# A nanobody on the helix, loop and strands of a STAS domain

The surface covered by this nanobody ran from the target's N-terminus across the end of a helix, through the following loop and onto neighbouring strands. The target was a STAS domain-containing protein from Pseudomonadota. All structures and binding outcomes here were predicted by computer, not measured.

Target sequence: MRLASHLDLGAAAPLLAEFKRARRQPIEVDASAVERIGGLCLQALLAAEATWRADSVPFRIVQPSQSFVEALRLAGAESILMPEATQ

Starting nanobody: QVQLVESGGGLVQAGGSLRLSCAASGATSSISSMTWFRQAPGKEREFVAAVFLRSGSITYLPSVKGRFTISRDNAKNTVYLQMSSLKPEDTAVYYCGGLVYDGGTGTVLDDYWGQGTQVTVSS

Folding the sequences together gives this model.
Amino acid sequence: MRLASHLDLGAAAPLLAEFKRARRQPIEVDASAVERIGGLCLQALLAAEATWRADSVPFRIVQPSQSFVEALRLAGAESILMPEATQ
Amino acid sequence: QVQLVESGGGLVQAGGSLRLSCAASGATSSISSMTWFRQAPGKEREFVAAVFLRSGSITYLPSVKGRFTISRDNAKNTVYLQMSSLKPEDTAVYYCGGLVYDGGTGTVLDDYWGQGTQVTVSS
Repeated sequence: MRLASHLDLGAAAPLLAEFKRARRQPIEVDASAVERIGGLCLQALLAAEATWRADSVPFRIVQPSQSFVEALRLAGAESILMPEATQ
Repeated sequence: QVQLVESGGGLVQAGGSLRLSCAASGATSSISSMTWFRQAPGKEREFVAAVFLRSGSITYLPSVKGRFTISRDNAKNTVYLQMSSLKPEDTAVYYCGGLVYDGGTGTVLDDYWGQGTQVTVSS
């Protein structure tokens, strides 16, 4: 699953629909193209991570762009979405 | 369209070994992962092991780590689950599953599941 470069307000519904289709399957979320991420899409990622954790199924963000990592840090979400990156 | 066929299940004594196979056919170039799940009677489906086909990353259920090994033969579009040191608690129907995505857009199109293969571990 590959994230769009601009995860704005209009991207939130399509992103949630993709997570719904992929539910209960291990997923790698490719964040290499991300240039910006808005609050609603960030909430969608946090909700997906929580759902996968509750289902005991692997959820991983891979190849995060620098912009993606910086956005997560500013929002205080890096330790939740990318726990290995804080070590 | 992707089809999955599991094989290699059967009856085995505790401490024994089995090797499960999951053969994928159809539009296999669109598969993002191949995953083993299991479901015992009256229980929810449980994740066992996965291989992510793009990254090569492998993940296991903690209770099977060190006893089970997932491996892949790319030429045959087949994933294996080598099970050793089997316990009665491992008795379940084992399913192969994964995700199909659009290679152009990278969007998730669907999930897919095999029919399952029975593994029975007697004490």

Residues are numbered sequentially along each chain, not by an antibody scheme. Target residues are labelled as such, and all others belong to the binder. Each candidate was made from the best design so far and compared with it.

## CDR3 at the helix and N-terminus

The first candidate combined T107I and V108I in CDR3. T107 had packed on target E18, while V108 had packed on target M1 and A22 and made backbone hydrogen bonds with target E18 and R21. There was reason to expect neither stronger nor weaker binding, and the starting design stayed. The isoleucines kept these contacts and I108 added packing on target R21, suggesting room for slightly larger branched side chains.

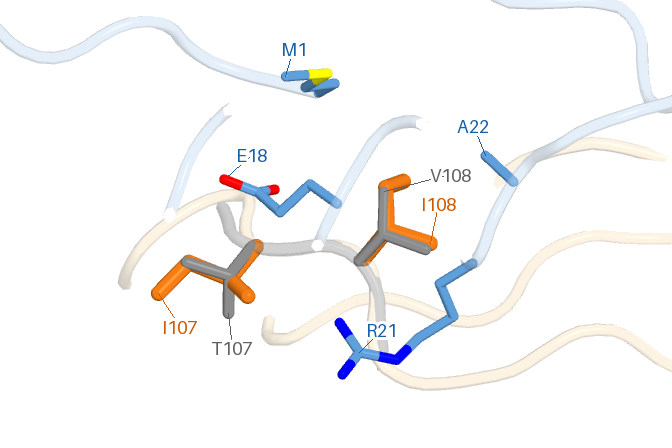
T107I and V108I beside target M1, E18, R21 and A22, with old side chains gray, new ones orange and target residues blue. Only one of the repeated predictions is pictured each time, with dashes for its possible hydrogen bonds; only those that persist from model to model count as bonds in the text.

Next came T105G and G106N. T105 had no steady contact, and G106 had paired backbone to backbone with target R2. Predicted affinity held, so neither edit was kept. G105 took over the pairing while N106 also bonded to that backbone, so the loop apparently compensated.

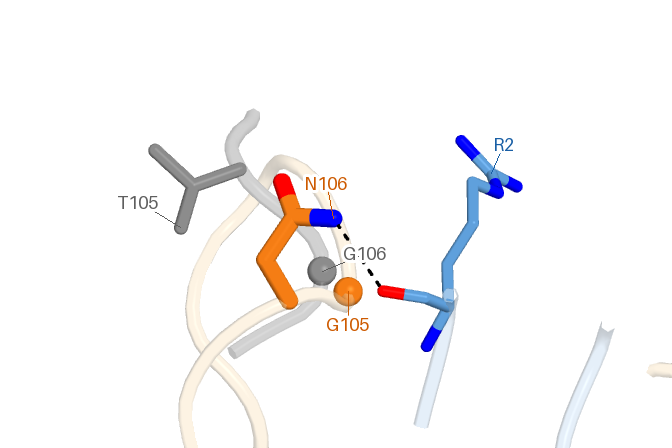
T105G and G106N beside target R2.

S33T in CDR1 and L109K in CDR3 replaced residues that only grazed target P26 and R21, respectively. This variant was predicted to bind about as tightly as the best design so far and was set aside. Both new residues remained peripheral, although Y101 gained a hydrogen bond to the backbone of target M1.

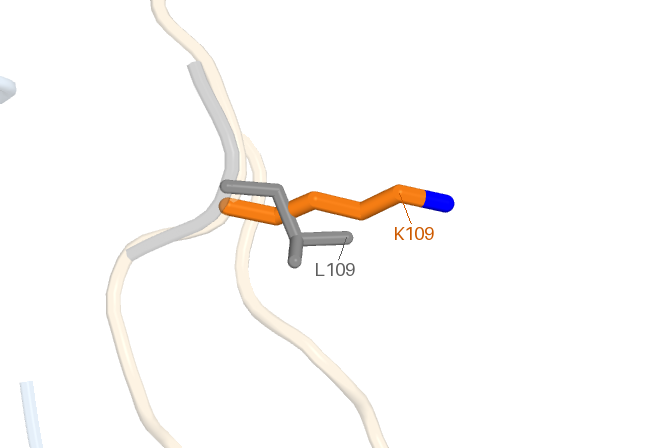
L109K, with no target residue close enough to draw.

## Around the central loop

S33V changed the same CDR1 position, while S57G removed a CDR2 serine that had hydrogen-bonded to target R60. The predicted result was a large setback, with no reliable binding arrangement. Losing the hydroxyl at 57 may have mattered, but valine at 33 could also have contributed.

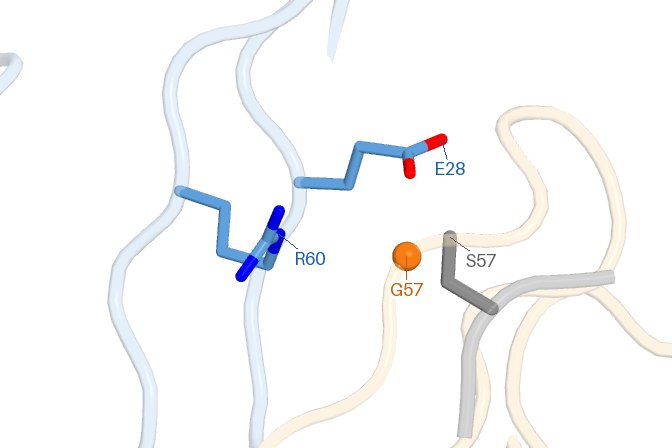
S57G near target E28 and R60.

S33N was paired with D111A, which replaced a CDR3 aspartate in slight contact with target R21 and Q25. The model indicated improved binding, and both edits were carried forward. N33 hydrogen-bonded to the backbone of target P26, A111 stayed peripheral, and Y101 again bonded to target M1. The longer amide may have reached what serine could not, though neither edit was tested alone.

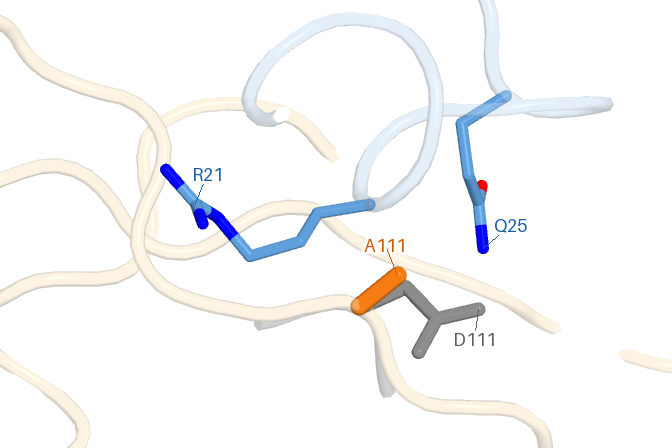
D111A near target R21 and Q25.

G98F and G104D replaced CDR3 glycines whose backbones had hydrogen-bonded to target Q25 and R2, respectively. The pair was predicted to help binding and joined the best design so far. Both bonds persisted, V108 gained packing on target E18, and the N33 bond disappeared. The contacts did not clearly explain the gain; replacing flexible glycines may have steadied the loop.

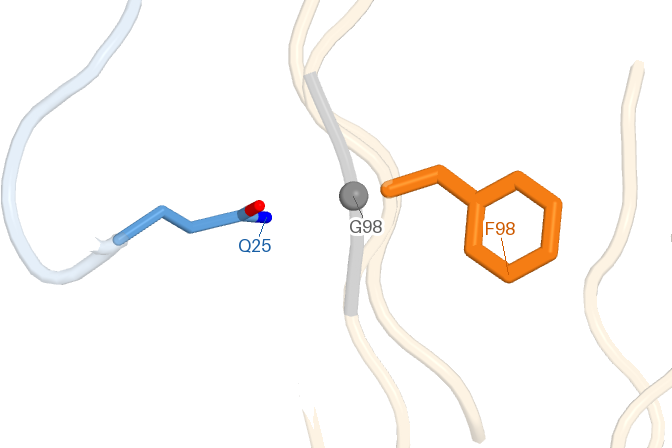
G98F beside target Q25.

F52S removed a CDR2 ring that had packed on target P26, I27 and E28. Its partner, L99M, changed a residue that had packed on target A22 and made a backbone bond to target Q25. There was reason to expect much weaker binding, as no dependable complex emerged. Serine probably could not replace the ring's broad surface, although methionine's share was unknown.

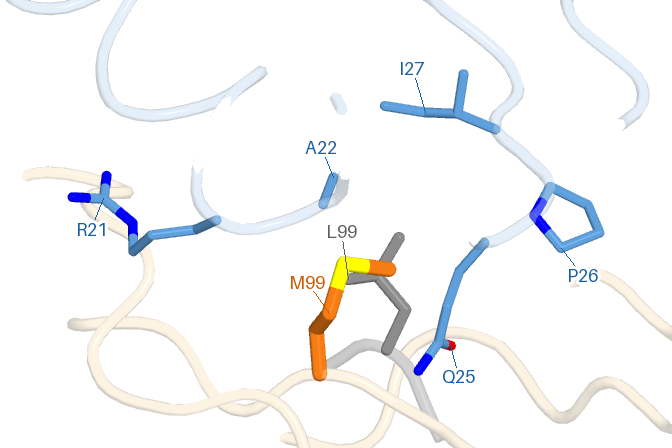
L99M laid onto the earlier design's pose, with target R21, A22, Q25, P26 and I27.

A50Y enlarged a CDR2 alanine that had packed on target P26, and F98T changed the residue whose backbone bonded to target Q25. Predicted affinity fell sharply, and the binder could not be placed with confidence. Tyrosine may have overfilled the space by the proline, or threonine may have unsettled CDR3.

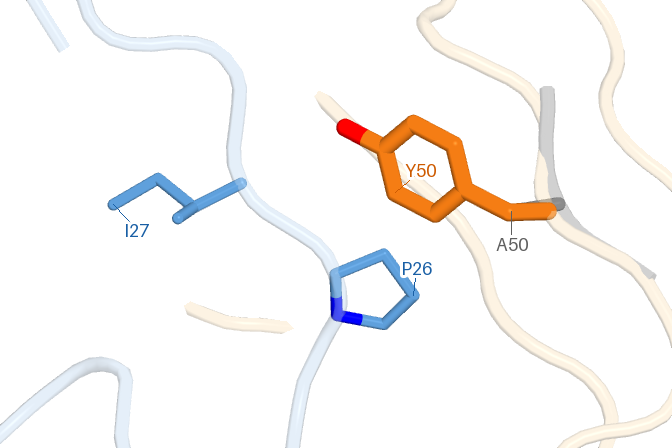
A50Y laid onto the earlier design's pose, with target P26 and I27.

## The N-terminus and strands

Y101R removed a CDR3 ring that had come to pack on target M1, and G106N again replaced the glycine paired with target R2. The variant was modelled to bind about as tightly as the best design so far, which was retained. R101 made no steady contact, and positions 104 to 106 lost their backbone bonds to target R2, while the N33 bond returned. These N-terminal contacts therefore seemed negotiable.

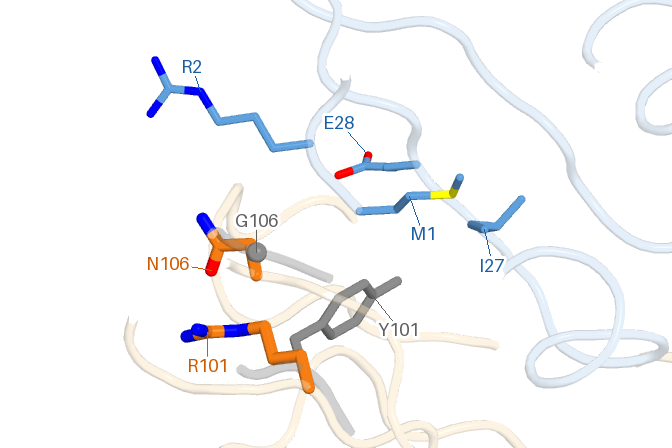
Y101R and G106N with target M1, R2, I27 and E28.

F52Y added a hydroxyl to the ring lying on target P26, I27 and E28, while S55Y replaced a serine hydrogen-bonded to target E28. The prediction was a severe setback, without a trustworthy complex. The extra bulk at either position may have crowded CDR2 against the strand.

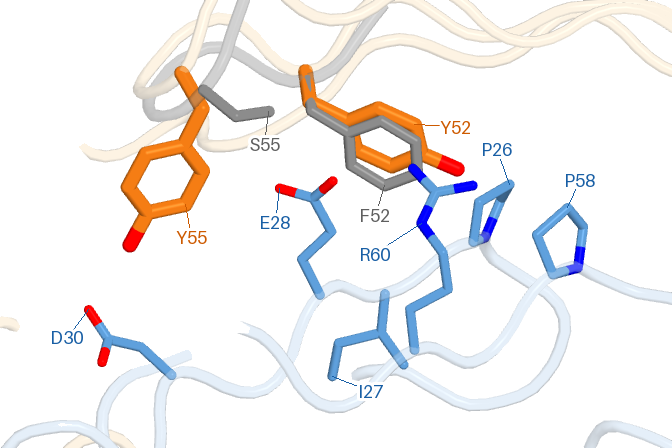
F52Y and S55Y laid onto the earlier design's pose, with target P26, I27, E28, D30, P58 and R60.

## CDR3 against the helix

Y101R, again removing the ring on target M1, was combined with V108N. The valine had packed on target M1, E18 and A22, with backbone bonds to target E18 and R21. The model indicated unaltered binding, and the edits were dropped. N108 packed on and hydrogen-bonded to target R21, and L109 picked up target M1 and R21. These gains may have offset lost contacts, including those of D104 and T105 with target R2.

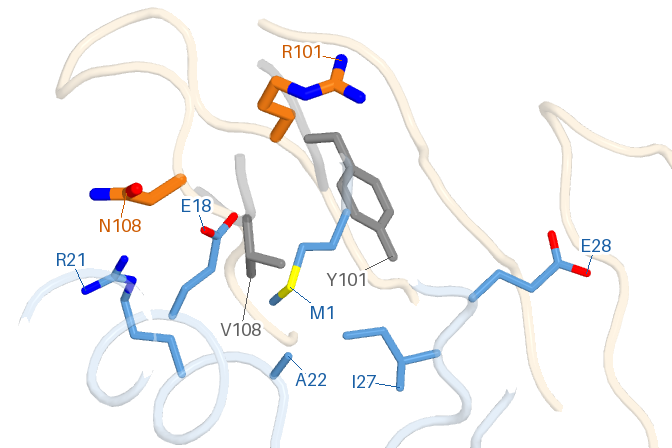
Y101R and V108N with target M1, E18, R21, A22, I27 and E28.

L99T and V108Y changed two aliphatic residues that had both packed on target A22. They were predicted to hurt binding and were not kept. Y108 packed along the helix, but T99 only brushed target Q25, and both F37 and F98 lost their hold on that glutamine. A shorter residue beside a bulkier one may have loosened the grip on the central loop.

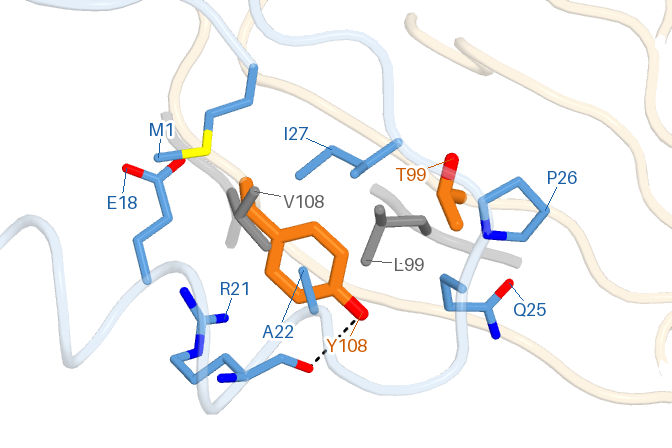
L99T and V108Y with target M1, E18, R21, A22, Q25, P26 and I27.

F98G restored glycine at the backbone contact with target Q25, and V108F replaced the valine against the helix. There was reason to expect weaker binding, so both were discarded. G98 kept its bond, while F108 packed on the helix but lost target M1 and the backbone bond to target R21. Either renewed flexibility or the larger ring could have been responsible.

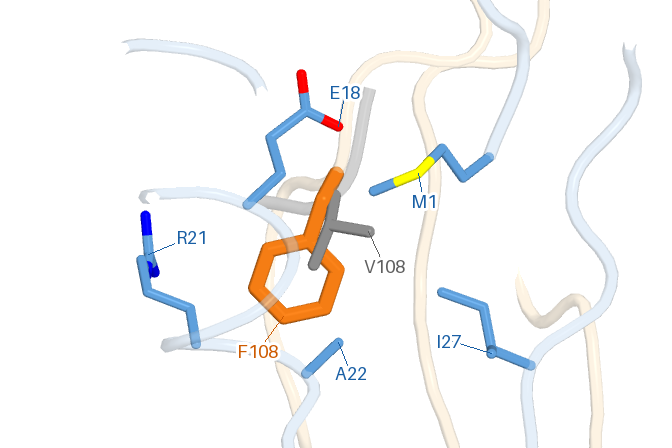
V108F with target M1, E18, R21, A22 and I27.

## CDR2 and the base and tip of CDR3

S55E replaced the serine bonded to target E28, and G97I enlarged a CDR3 glycine that had skimmed target Q25. Computed affinity dropped steeply, with no credible placement of the binder. Glutamate could have repelled target E28, and isoleucine may have lacked room.

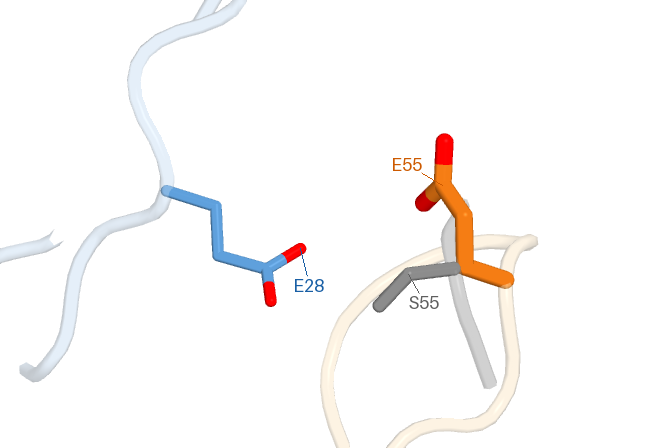
S55E laid onto the earlier design's pose, beside target E28.

T35I changed a CDR1 threonine packed on target P26, and G106L replaced the glycine paired with target R2. This variant was predicted to bind far less tightly than the best design so far and gave no reliable complex. Since asparagine had been tolerated at 106, losing glycine alone seemed an insufficient explanation. Hydrophobic bulk at either site was a plausible cause.

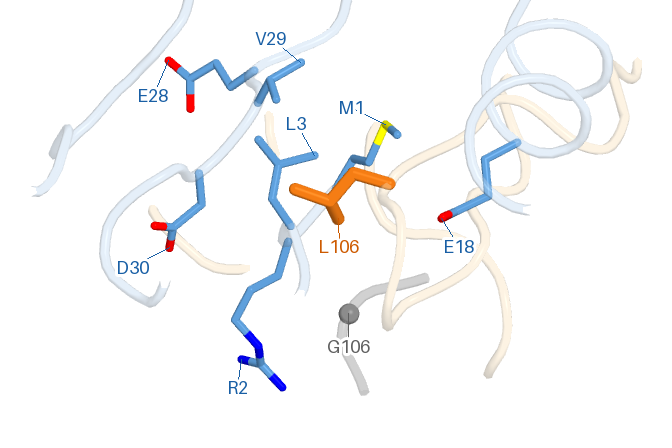
G106L laid onto the earlier design's pose, with target M1, R2, L3, E18, E28, V29 and D30.

F98G and Y112F altered CDR3 residues whose backbones had both bonded to target Q25. The predicted result was a setback, and the edits were dropped. Both bonds survived, though framework F37 lost its packing on target Q25. This second decline involving F98G suggested that phenylalanine supported the loop, but the missing tyrosine hydroxyl might also have mattered.

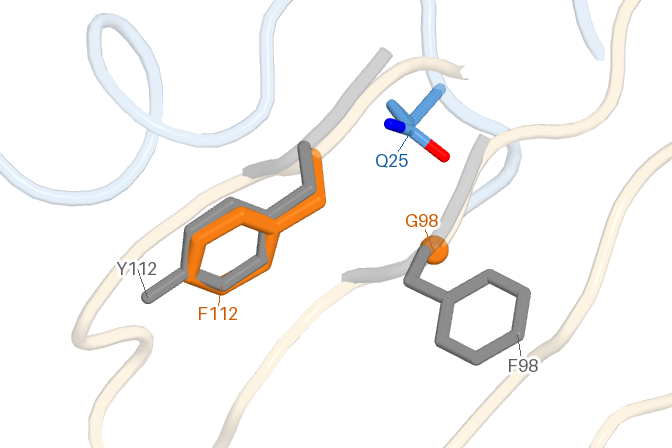
F98G and Y112F beside target Q25.

R54Y replaced a CDR2 arginine that lay near the like-charged target R2 and had formed a salt bridge with target D30 in the starting design. A111L enlarged the alanine grazing target R21 and Q25. The model indicated greatly impaired binding. The binder shifted, Y54 made no steady contact, and L111 packed on target Q25 while F98 and Y112 lost their bonds to it. Leucine may have displaced those neighbours, or the lost charge may have released CDR2.

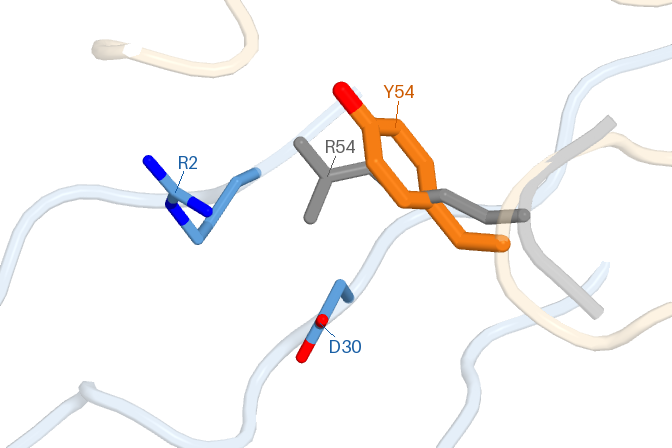
R54Y with target R2 and D30.

F52L exchanged the ring on target P26, I27 and E28 for an aliphatic group, and T105I replaced a residue whose backbone had bonded to target R2. The pair was predicted to hurt binding badly, leaving no convincing complex. Every replacement of F52 had now accompanied a collapse, suggesting that its flat shape mattered, although each came with a second edit.

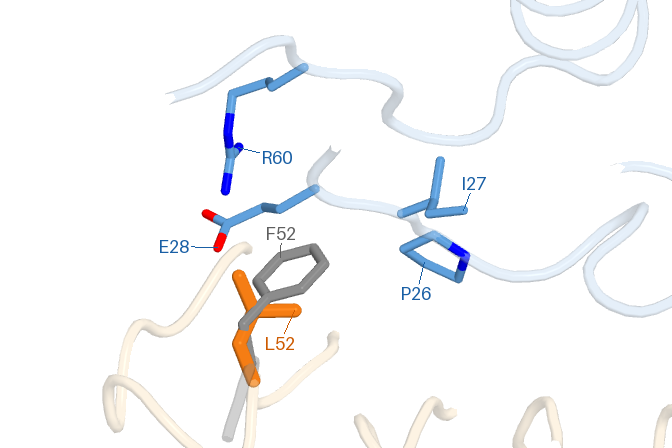
F52L laid onto the earlier design's pose, with target P26, I27, E28 and R60.

Y101V shrank the residue packed on target M1, and L109R replaced the leucine at the edge of target R21. There was reason to expect stronger binding, and both edits were kept. V101 scarcely reached target M1, but R109 made a backbone bond to target R21, A111 packed on target Q25 and the N33 bond returned, while a hydrogen bond from S57 to target E28 was lost. The gain may have reflected better seating of CDR3, since the new arginine formed no salt bridge.

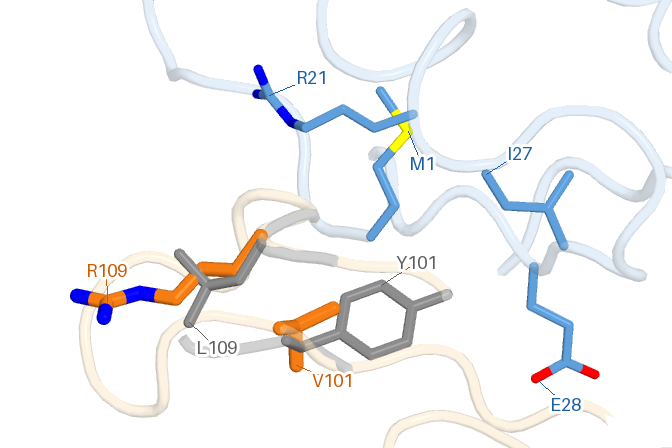
Y101V and L109R with target M1, R21, I27 and E28.

## What the target asks of a binder

The best design overall carried S33N, G98F, Y101V, G104D, L109R and D111A. It was predicted to bind far better than the start, with a confidently modelled interface.

Final nanobody: QVQLVESGGGLVQAGGSLRLSCAASGATSSISNMTWFRQAPGKEREFVAAVFLRSGSITYLPSVKGRFTISRDNAKNTVYLQMSSLKPEDTAVYYCGFLVVDGDTGTVRDAYWGQGTQVTVSS

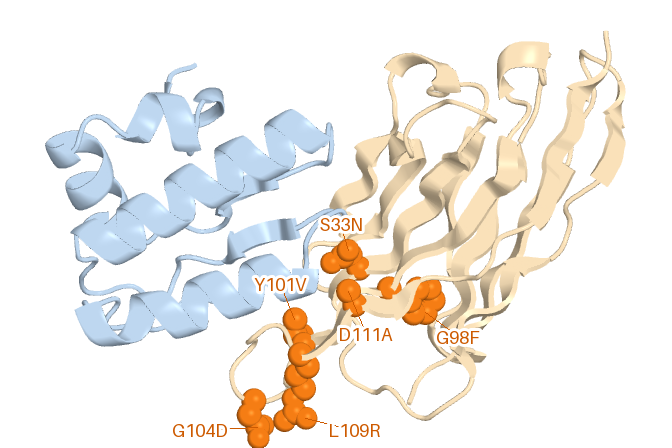
The whole final complex, with the target pale blue, the binder pale orange and side chains differing from the start as orange spheres.

The predictions favored a close fit around target P26, with small T35 and A50, aromatic F47 and F52, and an amide at 33 able to reach its backbone. On the strands, they favored serines at 55 and 57 for target E28 and R60, and arginine at 54 for target D30. Framework F37 and W113 covered target R24 and Q25.

In CDR3, they favored backbone bonds to target Q25 from 98, 99 and 112, with phenylalanine at 98, leucine at 99 and alanine at 111. Against the helix, a modest side chain at 108 sufficed, whether valine, isoleucine or asparagine. V101, D104 and R109 belonged to the favored combination, though contacts with the target's N-terminus were more forgiving.

The predictions argued against replacing F52, adding bulk at 35, 50, 55 or 97, placing an acid opposite target E28, putting a ring at 108 or returning 98 to glycine. Because all edits came in pairs, these preferences remain inferences about individual positions.